# Nanobody recognition of a Defence against restriction A C-terminal domain-containing protein

Target, a Defence against restriction A C-terminal domain-containing protein: MIFVPLLHYFKCKNQYSGSEDGMRYLLSPGKRSVPDPDGGEGAQKEEAILTVDIWPDPWALDRTDPALRRKMVFPLTDEGRAAAAEYLSSAYSTDLALWKQRPSILDCEPWSPPPKGEDAESGESK

Starting nanobody (both chains are numbered sequentially): QVQLQESGGGLVQAGGSLRLSCAASGTEYQFYLMGWYRQAPGKERELVAGITVVGRTNYADSVKGRFTISRDNAKNTVYLQMNSLKPEDTAVYYCAVGYGVGSFREDEFDYWGQGTQVTVSS

Predicted complex (target, then binder):
């Protein structure tokens, strides 16, 4: 089964990276800004979160086609950790064909960002 | 900035069907919770149906067996299929999405649509 560290691990600001049979995942503690109802108009407060990234082998996250990446945010709580574990198990079982597709590094190249300026540009052809 | 685009509302005869859609844009994140709320005049807003990213659902008792919630995670879109509509289903229906992982309480949803009117005539 997919391993997810206990909440204390992330509260100590540790990341965890793992994989399950071709599905790579990264669990990262972090923070996001949310409105503060006690602080008046426009006030913000930080909420502790657990970010989950998943993507298929064989490349690092930033070298994987963005269309193959998935990103989720959960509260950094026991409930959020449990939901993250449930999400990882579900993502794995739902798309087995994607994860078990293990292209040889000899037959593929890592993704690179498009040239600066325009992601929708077709490049050299019109 | 997350934006929600609702569609599918309108006027329908009792016994008829409608399908609501709501697409979220402006984020790279998938949402743990998606759902539909409704508010009839003079009433408090109530949950109609909710669905988690793994497909677990919750329905108001008044719509069980008639309404079906579903989602397409790749499109960040949630749907509500409404069958066997009754005049008491008349309300503004609101799409809601969020990162909360508990129950389908209103405070678990972070973003709300502008609402779409559903009117069921007798």
């Amino acid at each position: 089964m997919i391993f997810v560290p206990l909440l204390h691990y992330f509260k100590c600001k540790n990341q965890y990276s793992g994989s399950e049979d071709g599905m790579r995942y990264l669990l990262s503690p972090g923070k996001r800004s949310v409105p503060d109802p006690d602080g008046g108009e426009g006030a913000q407060k930080e909420e502790a979160i657990l970010t989950v990234d998943i993507w298929p082998d064989p490349w690092a996250l930033d070298r994987t086609d963005p269309a193959l990446r998935r990103k989720m945010v959960f509260p950094l709580t026991d409930e959020g950790r449990a939901a993250a574990a449930e999400y990882l198990s579900s993502a794995y079982s739902t798309d087995l064909a994607l994860w078990k597709q293990r292209p040889s590094i000899l037959d593929c190249e890592p993704w690179s960002p498009p040239p600066k300026g325009e992601d929708a540009e077709s490049g050299e052809s019109k | 900035q997350v934006q929600l685009q609702e569609s599918g509302g309108g006027l329908v005869q009792a016994g008829g069907s409608l399908r609501l859609s709501c697409a979220a844009s402006g984020t790279e994140y998938q949402f743990y919770l998606m759902g539909w709320y409704r508010q009839a005049p003079g009433k408090e807003r109530e949950l109609v149906a909710g669905i988690t990213v793994v497909g677990r659902t919750n329905y108001a008792d008044s719509v069980k067996g008639r309404f079906t919630i579903s989602r397409d995670n790749a499109k960040n879109t949630v749907y509500l299929q409404m069958n066997s509509l009754k005049p008491e289903d008349t309300a503004v229906y609101y799409c809601a999405v969020g990162y909360g992982v508990g129950s389908f309480r209103e405070d678990e949803f972070d973003y709300w649509g502008q609402g779409t009117q559903v009117t069921v005539s007798s």

All structures here are computed, and all outcomes come from assessing those predicted interfaces rather than from measurement.

## The binding loops against the target's strand and helix

The first variant combines Tyr29→Phe and Phe31→Tyr in CDR1 with Val101→Ala and Asp110→Glu in CDR3. It ranks far worse than the starting design, which stays the reference, and yields no reliable complex. In the reference, Tyr29 lies against target strand residues Lys71, Met72 and Val73, Val101 meets the target's Phe74, Pro75, Glu79 and Ala83, and Asp110 forms a salt bridge with target Arg32. Alanine may leave a gap and glutamate may overreach, but the effects cannot be separated.

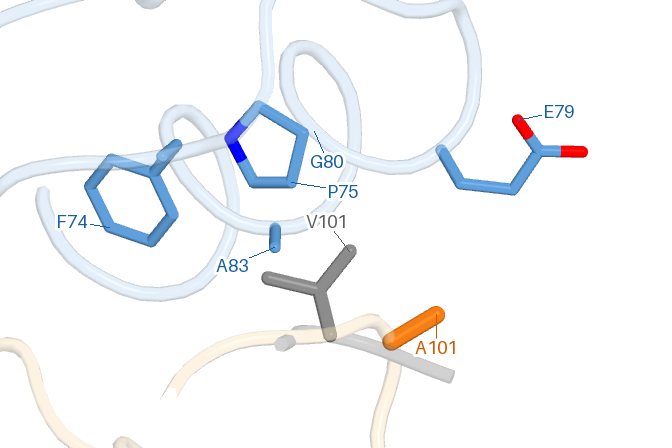
Val101→Ala, overlaid on the reference pose near target Phe74, Pro75, Glu79 and Ala83, with the old side chain gray, the new one orange and target residues blue. In every panel, a dashed line is a polar contact in that particular model; the description keeps to bonds found in a majority of the models.

Phe31→Tyr alone gives a poorer predicted binder. Either ring only grazes target Met72, so the contacts do not explain the cost of the added hydroxyl.

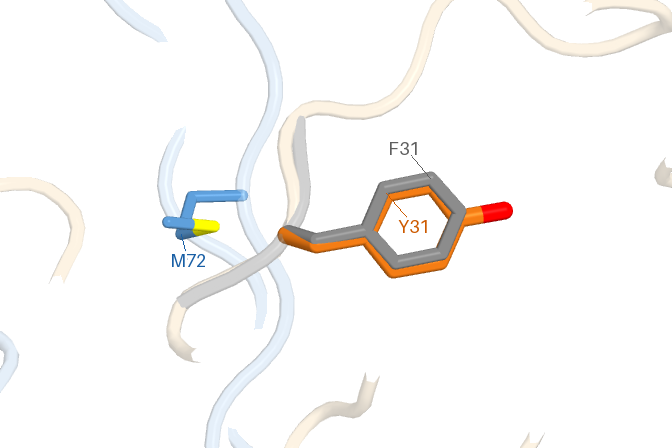
Phe31→Tyr beside target Met72.

With Val53→Pro in CDR2, predicted binding is reduced. Proline still rests on target Met72 and Tyr87, but CDR1 suffers: Gln30 loses its hydrogen bond to target Tyr87, and Tyr32 loses both its packing on target Met72 and its hydrogen bond to target Glu86. Proline's constrained backbone may shift how the loops sit together.

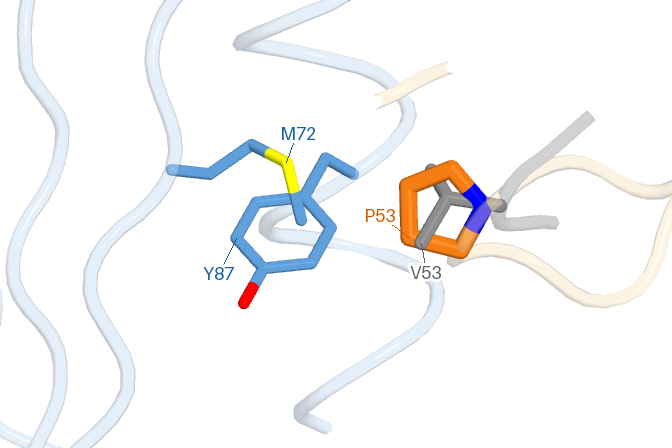
Val53→Pro with target Met72 and Tyr87.

A variant carrying Glu28→Gln, Tyr29→Ile, Tyr32→Ala and Val54→Tyr ranks far lower, with no dependable binding mode. It removes the Tyr29 ring from the strand and the Tyr32 ring from target Met72, Phe74 and Ala83. It also adds bulk where Val54 meets the target helix at Glu86 and Ser90. Lost packing and crowding are both plausible causes.

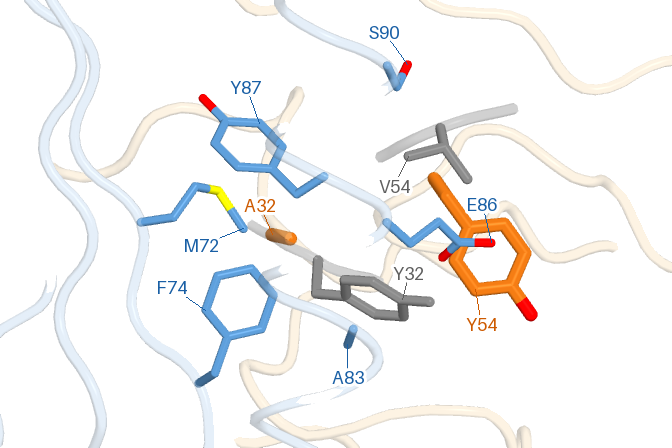
Val54→Tyr and Tyr32→Ala, overlaid on the reference pose near target Met72, Phe74, Ala83, Glu86, Tyr87 and Ser90.

Together, Phe31→Tyr, Tyr32→Asn, Arg56→His and Tyr99→Trp are predicted to boost binding, and this variant becomes the reference. Tyr31 still only brushes target Met72. Asn32 keeps contact with target Phe74 but gives up tyrosine's other partners, while His56 replaces a salt bridge to target Glu86 with a hydrogen bond and packing. Trp99 lays a broader ring on the target's Arg32 and Val73, as tyrosine's successor in CDR3. Elsewhere, Val54 gains target Tyr87 and Val101 leaves target Ala83. This variant alone cannot show which substitution helps.

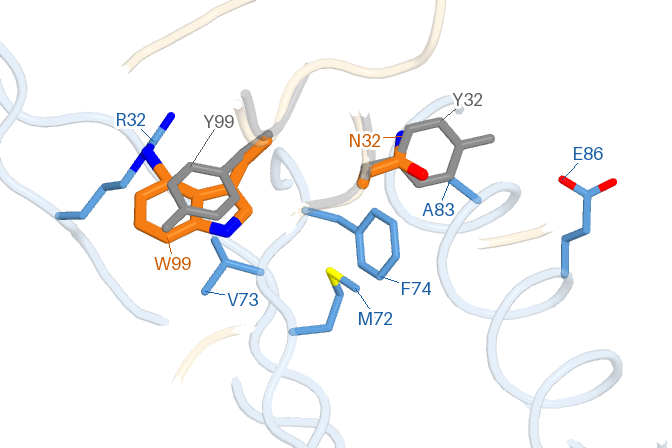
Tyr99→Trp and Tyr32→Asn with target Arg32, Met72, Val73, Phe74, Ala83 and Glu86.

## The target strand from Arg70 to Val73

Gln30→Glu in CDR1 ranks better and is carried into the reference. Glutamate preserves glutamine's backbone-to-backbone hydrogen bond with target Lys71, its packing on Met72 and its hydrogen bond to Tyr87. It adds a salt bridge to target Arg70 and packs against Tyr87. The gain probably comes from placing a negative charge beside arginine with almost no change in shape.

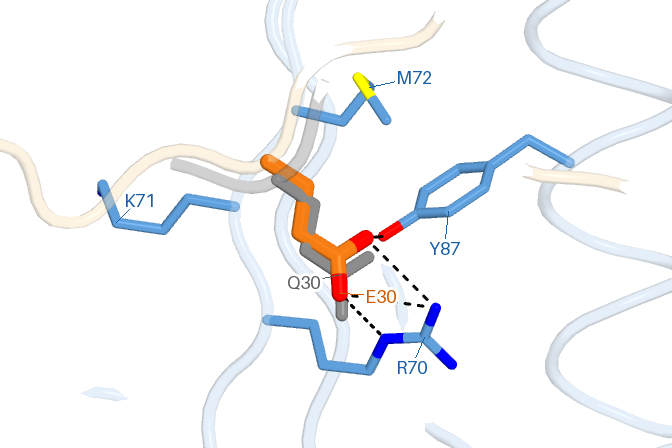
Gln30→Glu among target Arg70, Lys71, Met72 and Tyr87.

The combination of Glu28→Asp, Tyr31→Phe, His56→Arg and Trp99→Leu ranks worse. Asp28, Phe31 and Leu99 keep their predecessors' partners, Arg56 forms a salt bridge to target Glu86, and Val101 regains target Ala83. However, the unchanged Glu30 loses its salt bridge to target Arg70 and its hydrogen bond to Tyr87. That indirect loss may account for the decline, though it cannot be traced to one substitution.

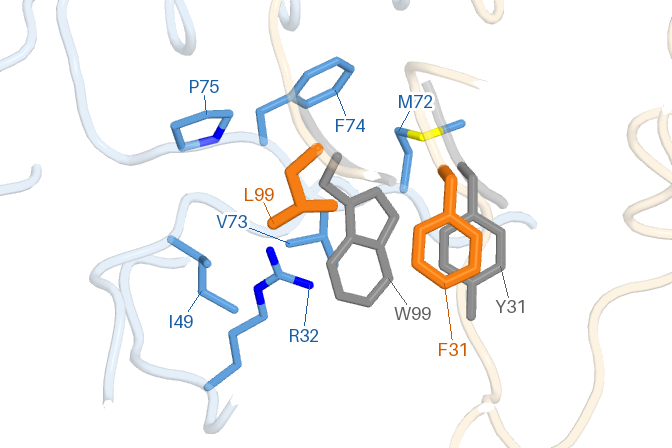
Trp99→Leu and Tyr31→Phe with target Arg32, Met72, Val73 and Phe74.

Predicted binding is greatly reduced by Tyr29→Gln, Glu30→Met, Asn32→Val and Trp99→Ile together, and no convincing complex emerges. Methionine cannot reproduce Glu30's salt bridge or side-chain hydrogen bond, and both aromatic rings on target Val73 are gone. Any of these losses could contribute, as could the branched valine beside target Phe74.

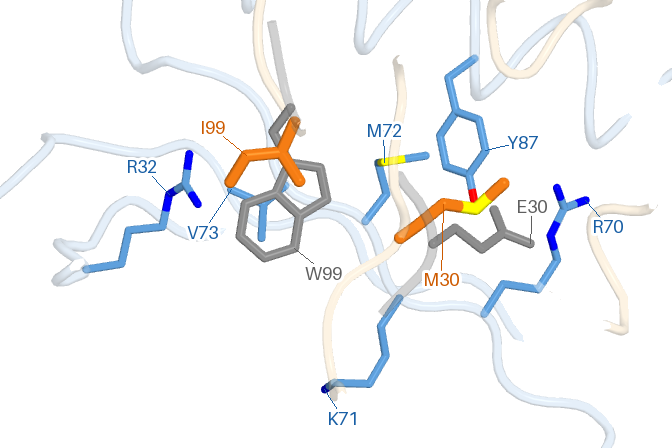
Glu30→Met and Trp99→Ile, overlaid on the reference pose near target Arg32, Arg70, Lys71, Val73 and Tyr87.

Tyr31→Glu makes a much poorer predicted binder. Both residues make only marginal contact with target Met72, and Trp99 even gains packing on target Ile49 and Phe74, so the contacts offer no clear explanation. An aromatic ring here may support the shape of CDR1.

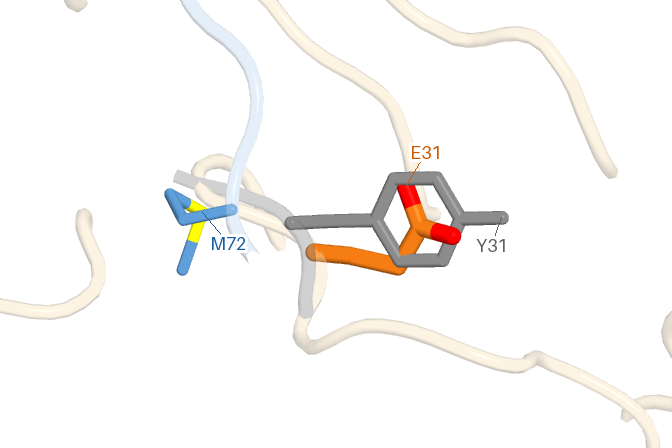
Tyr31→Glu next to target Met72.

## The charged target residues Arg32 and Glu86

Reverting Trp99→Tyr ranks far lower. Tyrosine contacts the same target residues, Arg32 and Val73, yet Glu30 loses its salt bridge to target Arg70. That bridge was also missing in the variant with Leu99, which suggests that the large indole helps hold the nanobody in an orientation that suits CDR1.

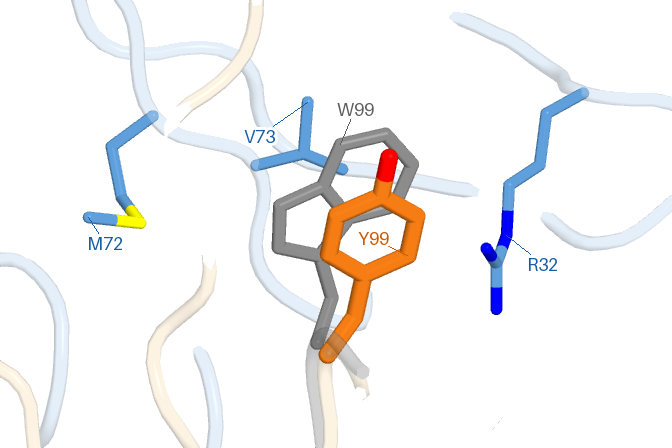
Trp99→Tyr against target Arg32, Met72 and Val73.

His56→Arg improves predicted binding, and the reference now takes back this original CDR2 residue. Histidine's hydrogen bond to target Glu86 becomes a salt bridge, plausibly because arginine is longer and reliably charged. Histidine had probably been a passenger in the favorable combination that introduced it.

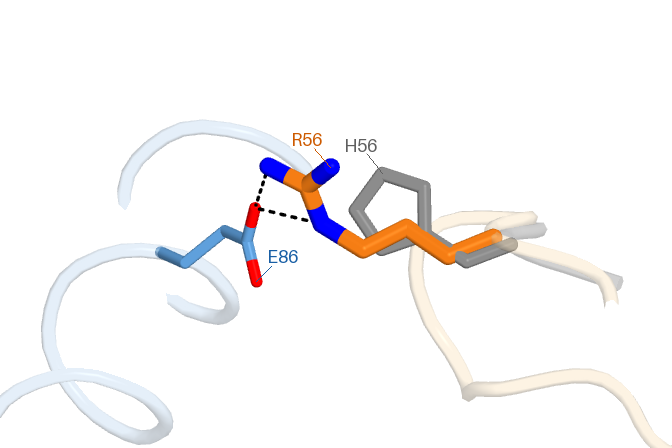
His56→Arg facing target Glu86.

## CDR1 over target Met72, Val73 and Phe74

Asn32→Asp is predicted to diminish binding sharply, leaving the complex without a trustworthy model. In the current reference, the binder's Asn32 lies on target Met72 and Phe74. Aspartate is nearly the same size, so the likely problem is its charge, set against nonpolar side chains and not far from target Glu86.

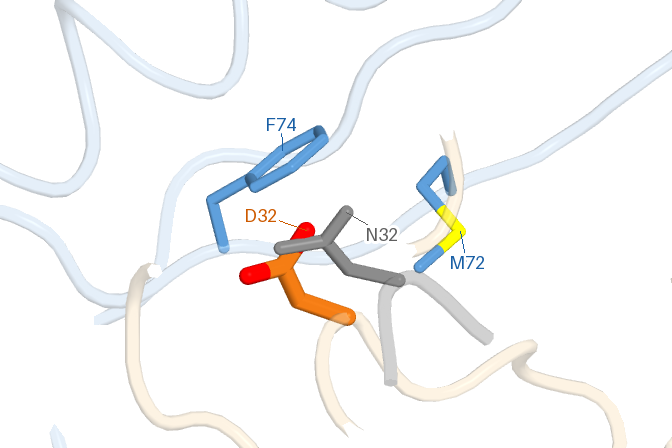
Asn32→Asp with target Met72 and Phe74.

Restoring the original residue through Asn32→Tyr ranks far worse. Tyrosine keeps target Phe74, reaches Ala83 and hydrogen-bonds to Glu86, although it loses Met72. Val101 also regains target Ala83. These added contacts do not explain the result; the compact asparagine may simply allow a better overall fit.

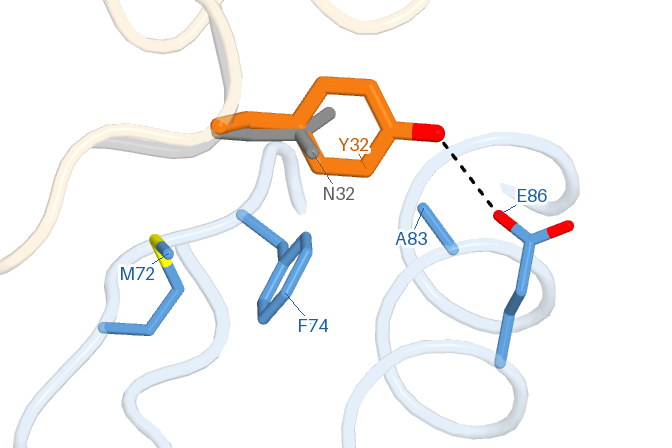
Asn32→Tyr among target Met72, Phe74, Ala83 and Glu86.

The Tyr29→Leu variant is a far poorer predicted binder and has no well-defined placement on the target. Tyr29 covers target Lys71 and Val73, and leucine's hydrophobicity is evidently not enough to replace it. The flat ring, the hydroxyl or both may matter.

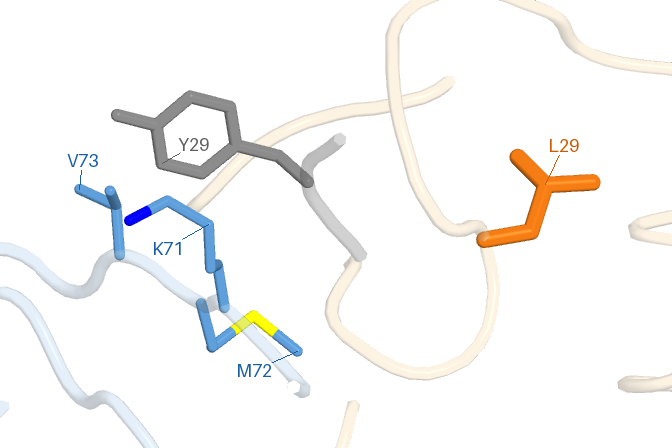
Tyr29→Leu, overlaid on the reference pose near target Lys71, Met72 and Val73.

## CDR3 and its CDR1 neighbors

With Glu106→Pro, predicted binding is essentially unchanged, and the reference keeps glutamate. Neither residue makes a lasting contact with the target, which probably explains why this CDR3 position tolerates so different a side chain.

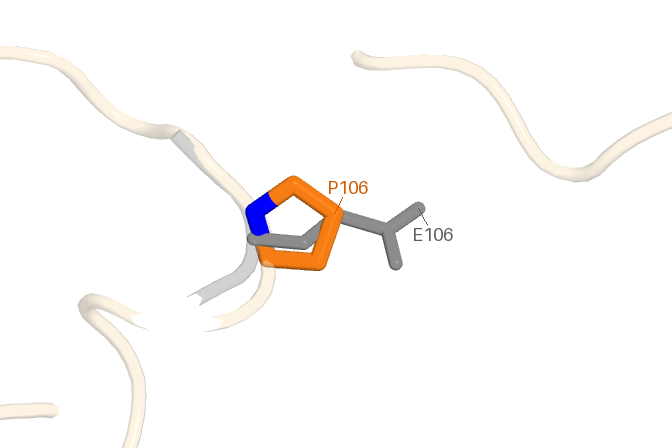
Glu106→Pro, with no target residue near enough to be drawn.

Val101→Thr ranks lower. Threonine retains the contacts with target Pro75 and Glu79, but Glu30 no longer packs on target Tyr87 and the binder's Asn32 leaves target Met72. Exchanging a methyl for a hydroxyl may weaken a nonpolar contact enough to loosen the fit of CDR1.

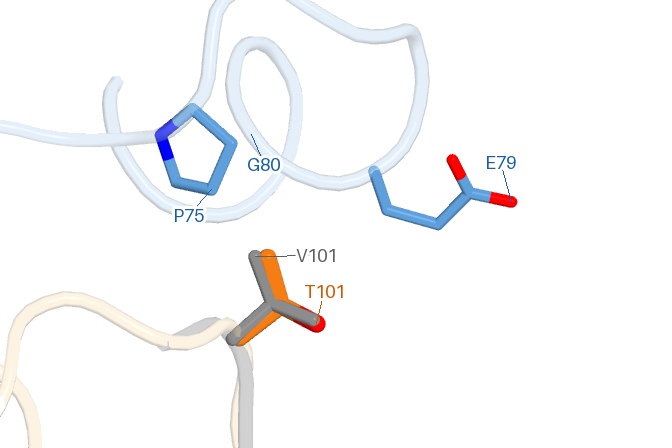
Val101→Thr beside target Pro75, Glu79 and Gly80.

Combining Glu28→Asp, Tyr29→Phe, Asn32→Tyr and Trp99→Leu ranks much worse and gives no credible bound arrangement. The variant alters both side chains resting on target Lys71 and removes the indole from target Arg32 and Val73. It also includes Asn32→Tyr, which is costly alone, so it says little about the other substitutions individually.

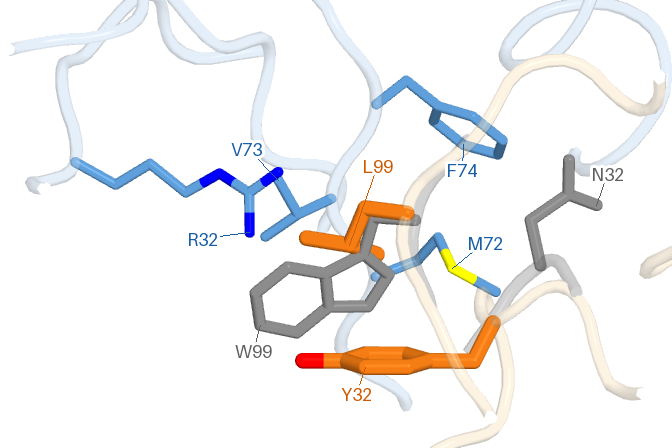
Trp99→Leu and Asn32→Tyr, overlaid on the reference pose near target Arg32, Met72, Val73 and Phe74.

## What the target asks of a binder

The best design carries Gln30→Glu, Phe31→Tyr, Tyr32→Asn and Tyr99→Trp. It ranks far better than the starting nanobody, and its interface is predicted with confidence.

Final sequence: QVQLQESGGGLVQAGGSLRLSCAASGTEYEYNLMGWYRQAPGKERELVAGITVVGRTNYADSVKGRFTISRDNAKNTVYLQMNSLKPEDTAVYYCAVGWGVGSFREDEFDYWGQGTQVTVSS

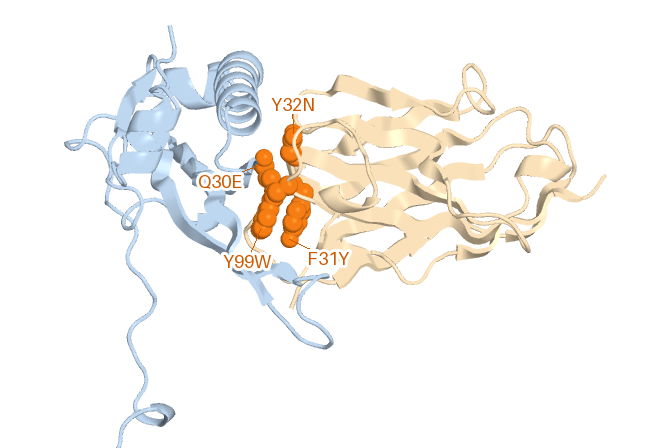
The final complex, with the target pale blue, the binder pale orange and side chains that differ from the start as orange spheres.

The predictions favor a binder that covers the target strand from Arg70 to Pro75 and reaches the adjacent helix. Aromatic side chains suit the surface around target Val73: Tyr29 on the Lys71 side and Trp99 on the Arg32 side. Binder position 32 does best with small, neutral asparagine over target Met72 and Phe74. Valine is preferred to proline at binder position 53 and to threonine at 101.

Complementary charges flank this packing. The binder's Glu30 pairs with target Arg70 while hydrogen-bonding to the Lys71 backbone and Tyr87, and Arg56 pairs with target Glu86; single substitutions support both. Asp110 with target Arg32, Glu28 on target Lys71 and Val54 on the helix complete the interface, though none is tested alone.

The predictions argue against acidic residues at binder positions 31 and 32, tyrosine at 32, and smaller side chains at 29 and 99. Position 31 seems to prefer a ring, but tyrosine has no demonstrated advantage over phenylalanine. Keeping a side chain's own contacts is no guarantee of a good ranking, since several unfavorable substitutions do so while contacts are lost in another loop.